Reviewing a nanobody against a Flavobacteriales cystatin domain

A lone tyrosine lay on one strand of the site, near a histidine, a valine-rich turn and the loose N-terminal segment of the chain. The target was a cystatin domain-containing protein from Flavobacteriales, and the binder was a nanobody. All structures and binding changes here were predicted by a computational model, and none was observed.

Target sequence: MSNETVSKQNTIVGGWTAYGPLTTSDRIVFDEATKNGQILGVDYTPEEVSTQVVAGMNYRFLCTAKPVAPQPIQFKAIVEIYKSLEGSLHVTGIQRL

Starting nanobody: QVQLQESGGGLVQAGGSLRLSCAASGSISSIDLIGWYRQAPGKEREFVAGISSRGKTLYADSVKGRFTISRDNDTVYLQMNSLKPEDTAVYYCAAIELDRSRPGAYYAYWGQGTQVTVSS

Numbering ran sequentially along each chain, without an antibody scheme. Initially the binder's framework met target V53 and G15, CDR1 met A55, CDR2 met L85, and CDR3 stretched from the N-terminal segment across V54 to N58 and H90. Each candidate carried mutations on the parent, the best design up to that point.

The first candidate altered the binder by D99→S, at a CDR3 aspartate with no lasting target contact. Its predicted grip stayed about as it was, and the parent was retained. The serine found no partner either, although binder L98 gained contact with target V54. The charge here probably mattered little.

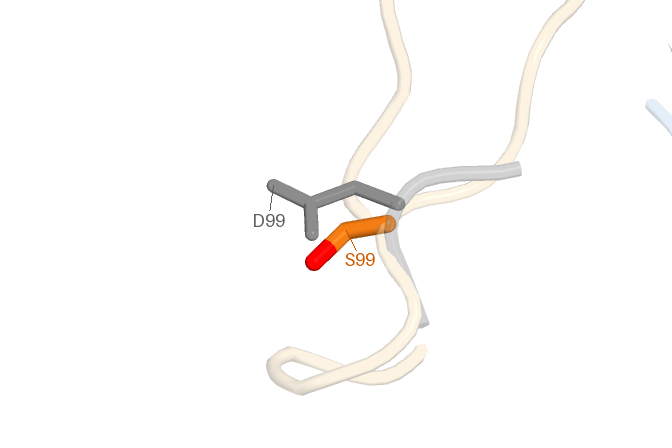
D99→S is shown with the old side chain gray and the new one orange, and no target residue, blue in the close-ups, is near enough to be drawn. These views use one predicted model apiece and draw its polar contacts as dashes; the text follows the consensus of the predictions, so the two can differ.

In S53→R/Y106→A, the CDR2 serine had made no stable contact, while the CDR3 tyrosine had rested against target I12, Q52 and V54 and hydrogen-bonded to Q52. For predicted binding the pair was beneficial, and it became the parent. The arginine engaged nothing consistently, and the alanine kept only V54. Binder R45 lost its backbone bond to target G15, but binder Y107 reached Q9, A108 reached V13, and W110 bonded to the I12 backbone. Removing the ring may have let the target's N-terminal segment settle differently, though neither mutation was tested alone.

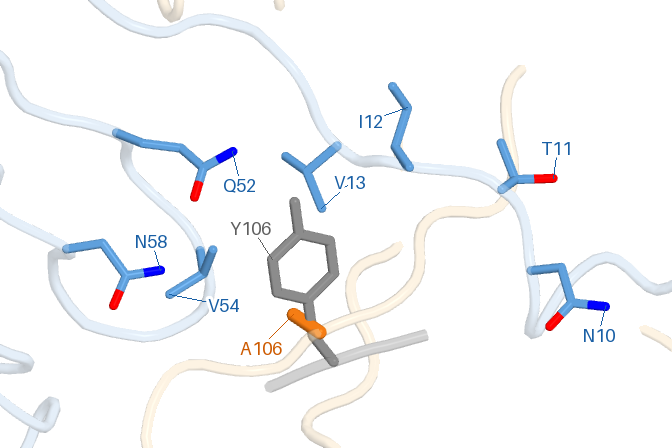
Y106→A is shown with target I12, V13, Q52 and V54.

L33→A/Y107→T changed a CDR1 leucine that had leaned on target A55 and a CDR3 tyrosine that had covered Q9 and N10. Modelling suggested much poorer binding, with no reliable placement of the nanobody. Both mutations removed nonpolar surface, a plausible cause that could not be assigned to either one.

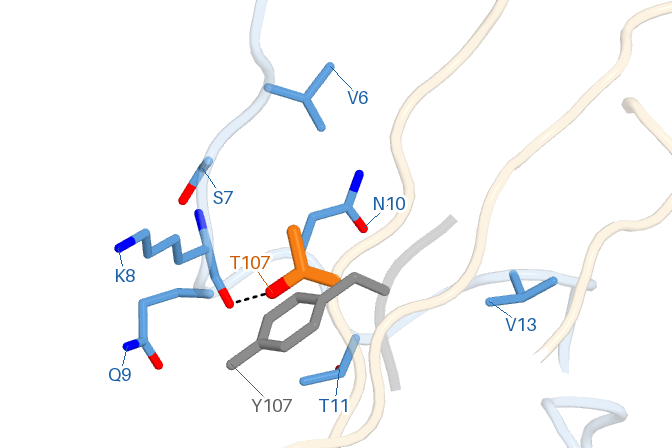
Y107→T is shown with target Q9, N10 and T11.

The binder was next altered in CDR3 by I96→G/G104→V. The isoleucine had nestled against target V13 and V54, and the glycine backbone had hydrogen-bonded to target N58. The predicted grip loosened greatly, and no dependable complex emerged. Stripping the isoleucine could have left a hydrophobic gap, while a branched valine could have crowded the glycine's place.

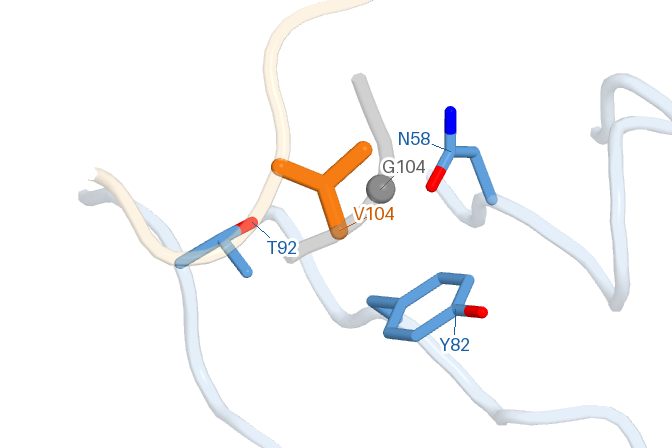
G104→V is shown with target N58, Y82 and T92.

A105→G/Y107→T replaced a CDR3 alanine without a regular partner and the tyrosine lying on target Q9 and N10. The combination was harmful to computed binding. The glycine stayed out of contact, and the threonine retained only N10. A more polar residue at 107 or a floppier loop may have been responsible.

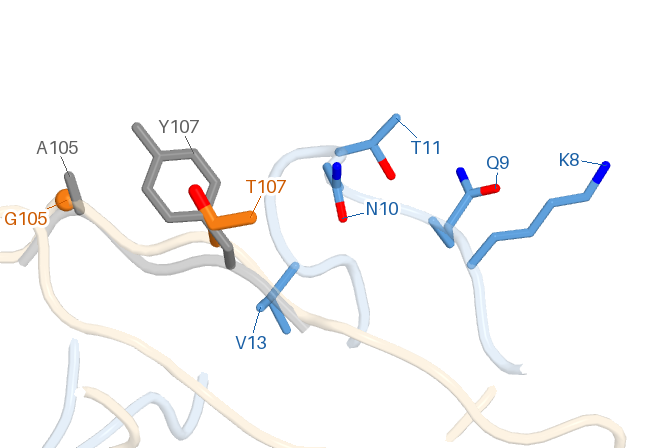
A105→G/Y107→T is shown with target Q9, N10 and T11.

D32→G/G104→S involved a CDR1 aspartate that had grazed target A55 and the glycine bonded to target N58. The model suggested weaker binding. The serine preserved that bond and touched target Y82, and the new glycine skimmed A55 and L85, but the nanobody shifted. Binder S52, P103 and Y109 gained contacts, while binder L58, P103 and A106 let go of target L85, H90 and V54, respectively. Even a small side chain at 104 may have displaced the loop, although the CDR1 change could have contributed.

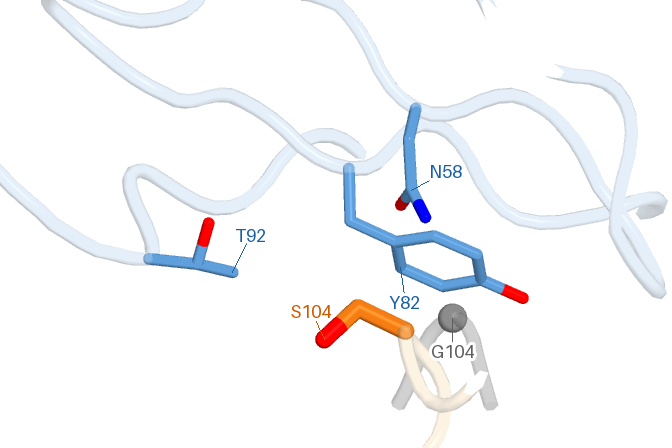
G104→S is shown with target N58, Y82 and T92.

With S52→D/Y109→S, the binder gave up a CDR2 serine that had brushed target L85 and a CDR3 tyrosine that had brushed K8. Its modelled hold weakened sharply, leaving no trustworthy binding arrangement. Such faint contacts did not explain the loss. A charge beside the leucine, or less support for the binder's own loop, was a possible cause.

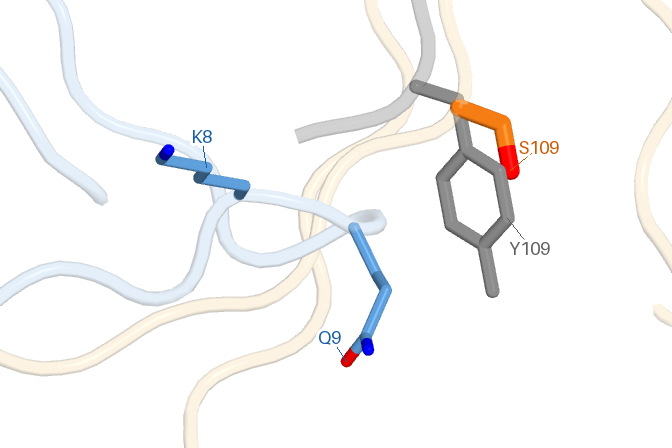
Y109→S is shown with target K8 and Q9.

L98→I/Y109→S changed the CDR3 leucine seated on target A55 and the tyrosine at the edge of K8. For predicted affinity this was detrimental. The isoleucine still met A55 and the serine grazed target S7, but binder K56 and L58 lost their hold on target L85, and binder W110 lost its bond to I12. Losses so far apart suggested a subtle reseating, which either mutation might have caused.

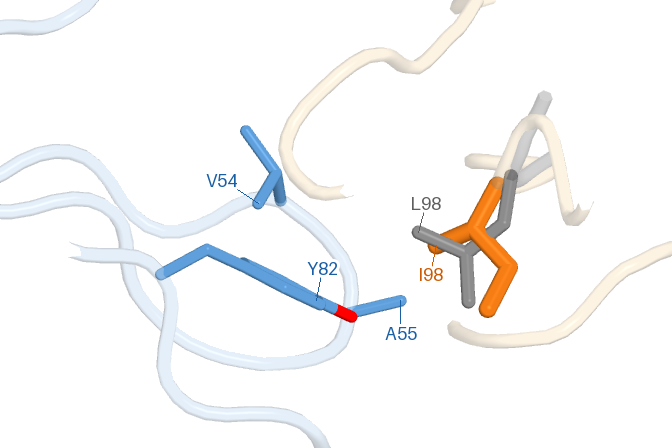
L98→I is shown with target V54, A55 and Y82.

In L58→T/Y107→T, the CDR2 leucine had pressed against target L85 and the tyrosine against Q9 and N10. The calculation indicated far poorer binding and could not settle on a pose. Two partly polar threonines probably made poor substitutes for hydrophobic contacts at opposite ends of the interface.

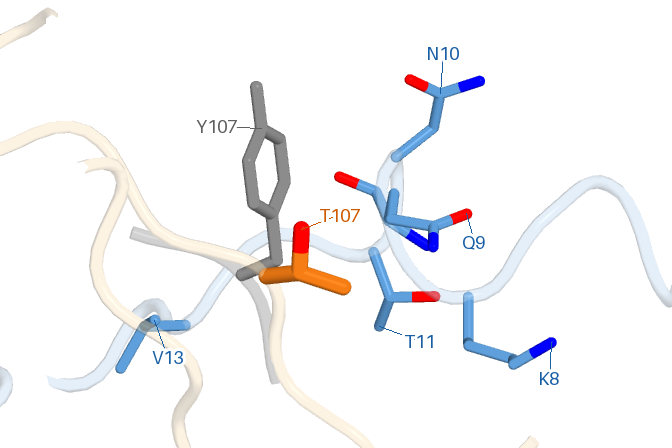
Y107→T, laid onto the parent's pose, is shown with target Q9, N10 and T11.

The binder was then altered by G104→Y alone, at the glycine whose backbone had bonded to target N58. Its expected grip loosened greatly. The ring lay against target Y82, H90 and T92, and binder D32, L33 and A108 picked up contacts. However, the N58 bond disappeared, as did binder P103's contact with H90 and W110's bond to I12. The added packing apparently could not replace the close backbone approach that glycine allowed.

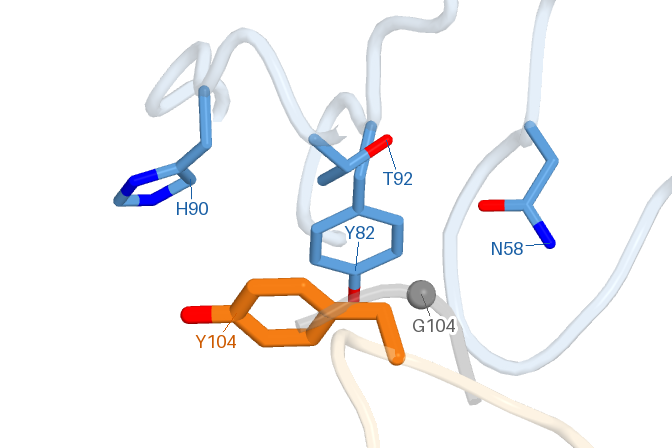
G104→Y is shown with target N58, Y82, H90 and T92.

K56→R/L98→F exchanged a CDR2 lysine that had hydrogen-bonded to the target L85 backbone and the leucine on A55. The pair was very harmful to modelled binding, and no convincing complex formed. Although charge and hydrophobicity were conserved, the broad guanidinium or the rigid ring may have been the wrong shape.

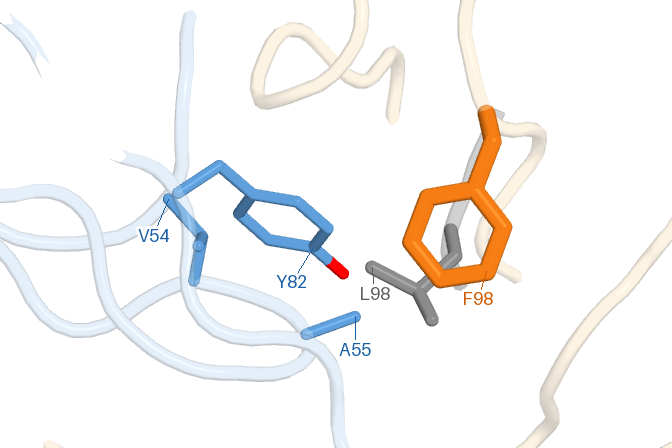
L98→F is shown with target V54, A55 and Y82.

Y107→V replaced only the tyrosine that had covered target Q9 and N10. Modelling suggested better binding, and this candidate became the parent. The valine sat against target T11 instead. Compact and nonpolar, it plausibly suited that threonine's methyl group, and its β-branching may have favored an extended backbone alongside the target's.

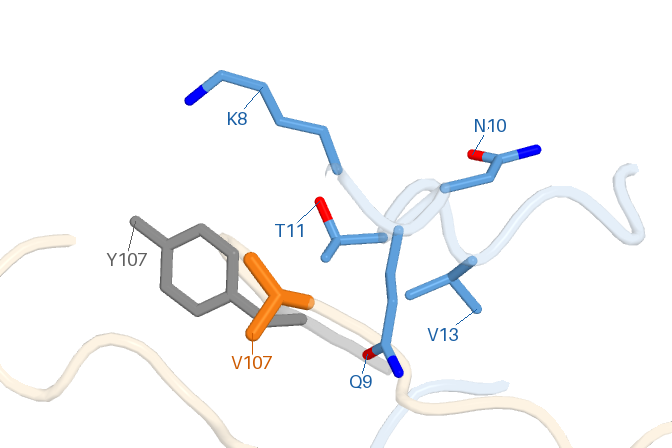
Y107→V is shown with target Q9, N10, T11 and V13.

The binder was altered by D32→W, where the aspartate had only just reached target A55. Its predicted grip was greatly weakened, and its position became uncertain. Light contact evidently did not guarantee spare room: the indole may have crowded the target's turn or disturbed CDR1.

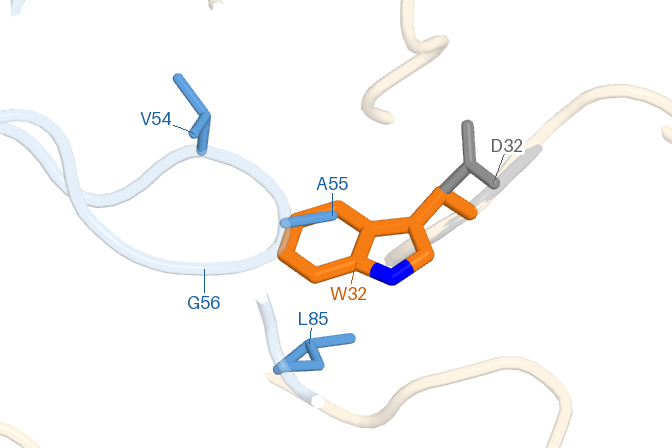
D32→W, laid onto the parent's pose, is shown with target V54, A55, G56 and L85.

In L33→R/K56→D, the leucine had rested on target A55, and the lysine had both lain against L85 and bonded to its backbone. For computed binding the change was severely harmful, yielding no credible pose. Arginine brought charge to a nonpolar contact, while aspartate lacked lysine's reach and hydrogen-bond donor, so either could have been at fault.

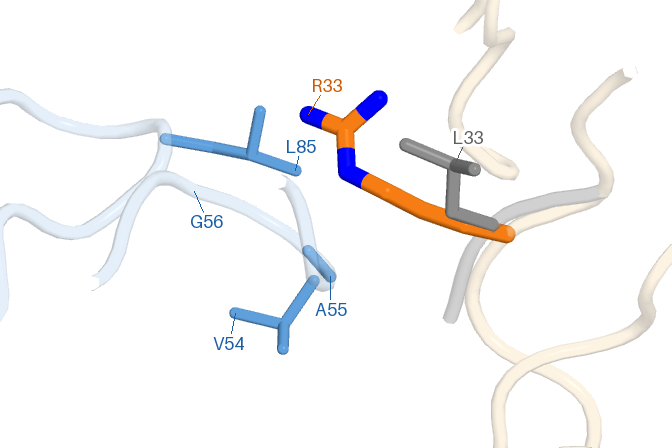
L33→R, laid onto the parent's pose, is shown with target V54, A55, G56 and L85.

A106→V/V107→S changed neighboring CDR3 residues that had touched target V54 and T11, respectively. The prediction pointed to much poorer binding. The new valine met I12 as well as V54, but the serine merely grazed N10 and the nanobody moved. Binder L98 lost V54, and binder A108 lost a backbone bond with T11. Branching at 106, polarity at 107, or both may have upset the pairing of the chains.

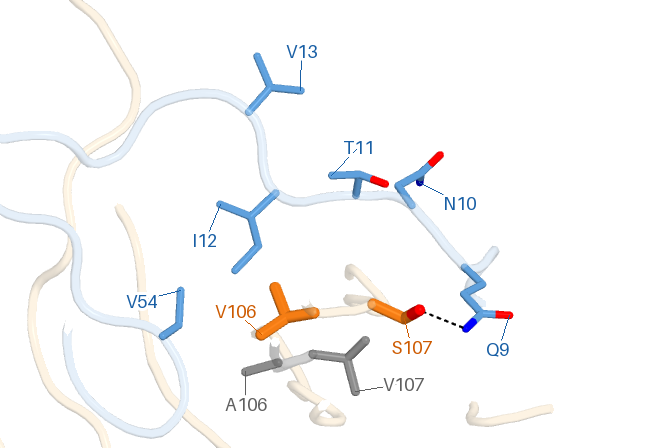
A106→V/V107→S is shown with target N10, T11, I12 and V54.

The binder was altered by L98→M/D99→S, replacing the leucine on target V54 and A55 and the unengaged aspartate. Its modelled grip tightened, and the candidate became the parent. The methionine kept both contacts and extended to target Y82, while the serine remained without a partner. Since D99→S had been neutral on an earlier parent, the gain probably came from the methionine, whose flexible, unbranched chain could reach the aromatic ring.

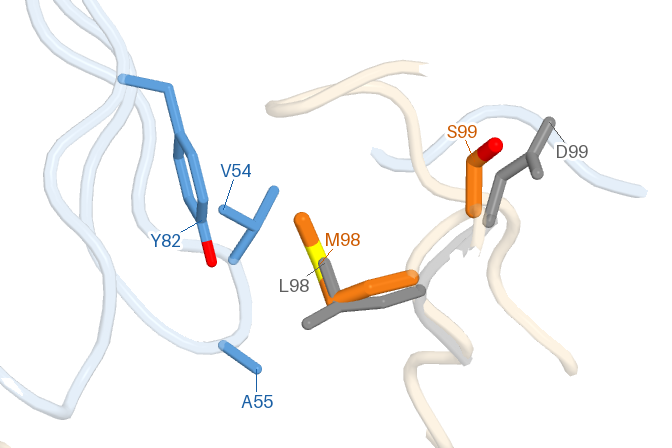
L98→M/D99→S is shown with target V54, A55 and Y82.

S52→N/A106→V enlarged the CDR2 serine at the fringe of target L85 and the alanine on V54. The pair was strongly harmful to predicted binding, and no reliable placement was found. Both spots may have been cramped, though their separate effects remained unknown.

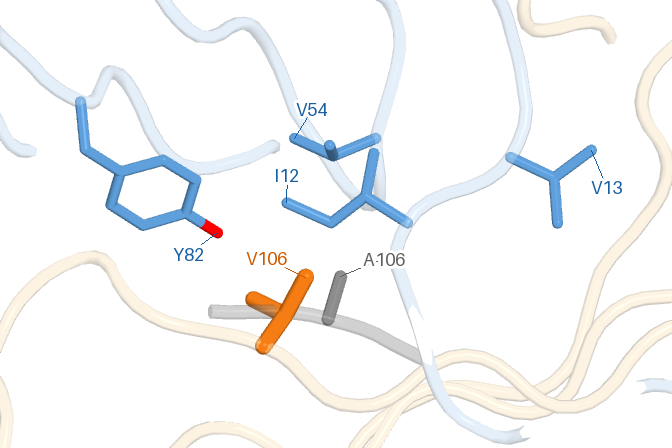
A106→V is shown with target I12, V13, V54 and Y82.

The best design overall carried S53→R/L98→M/D99→S/Y106→A/Y107→V. It was predicted to bind far better than the starting nanobody, with a confidently modelled interface.

Final nanobody: QVQLQESGGGLVQAGGSLRLSCAASGSISSIDLIGWYRQAPGKEREFVAGISRRGKTLYADSVKGRFTISRDNDTVYLQMNSLKPEDTAVYYCAAIEMSRSRPGAAVAYWGQGTQVTVSS

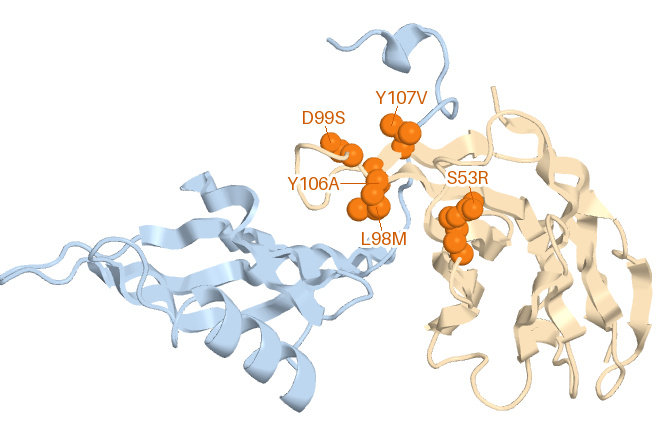
The whole final complex is shown with the target pale blue, the binder pale orange and the side chains that differ from the start as orange spheres.

The predictions favored a close nonpolar fit around target V13, V53, V54 and A55, supplied by binder L33, Y37, F47, I96 and W110, with a flexible methionine at 98 reaching target Y82. At target L85, the favored design kept binder K56 and L58. Hydrogen bonds to the target backbone secured this arrangement, from binder Y37 to V53, K56 to L85, A108 to T11 and W110 to I12. Along CDR3, the model preferred compact residues: proline at 103 against target H90, glycine at 104 bonding to N58, alanine at 106 against V54 and valine at 107 against T11.

The clearest things to avoid, each tested alone, were large aromatics at binder positions 32 and 104. Paired mutations gave weaker grounds for avoiding any other side chain at 104, valine at 106, serine or threonine at 107, isoleucine or phenylalanine at 98, larger residues at 52, and replacement of L33, K56, L58, I96 or Y109. In these predictions, extra contacts were of little use when they came at the cost of backbone hydrogen bonds.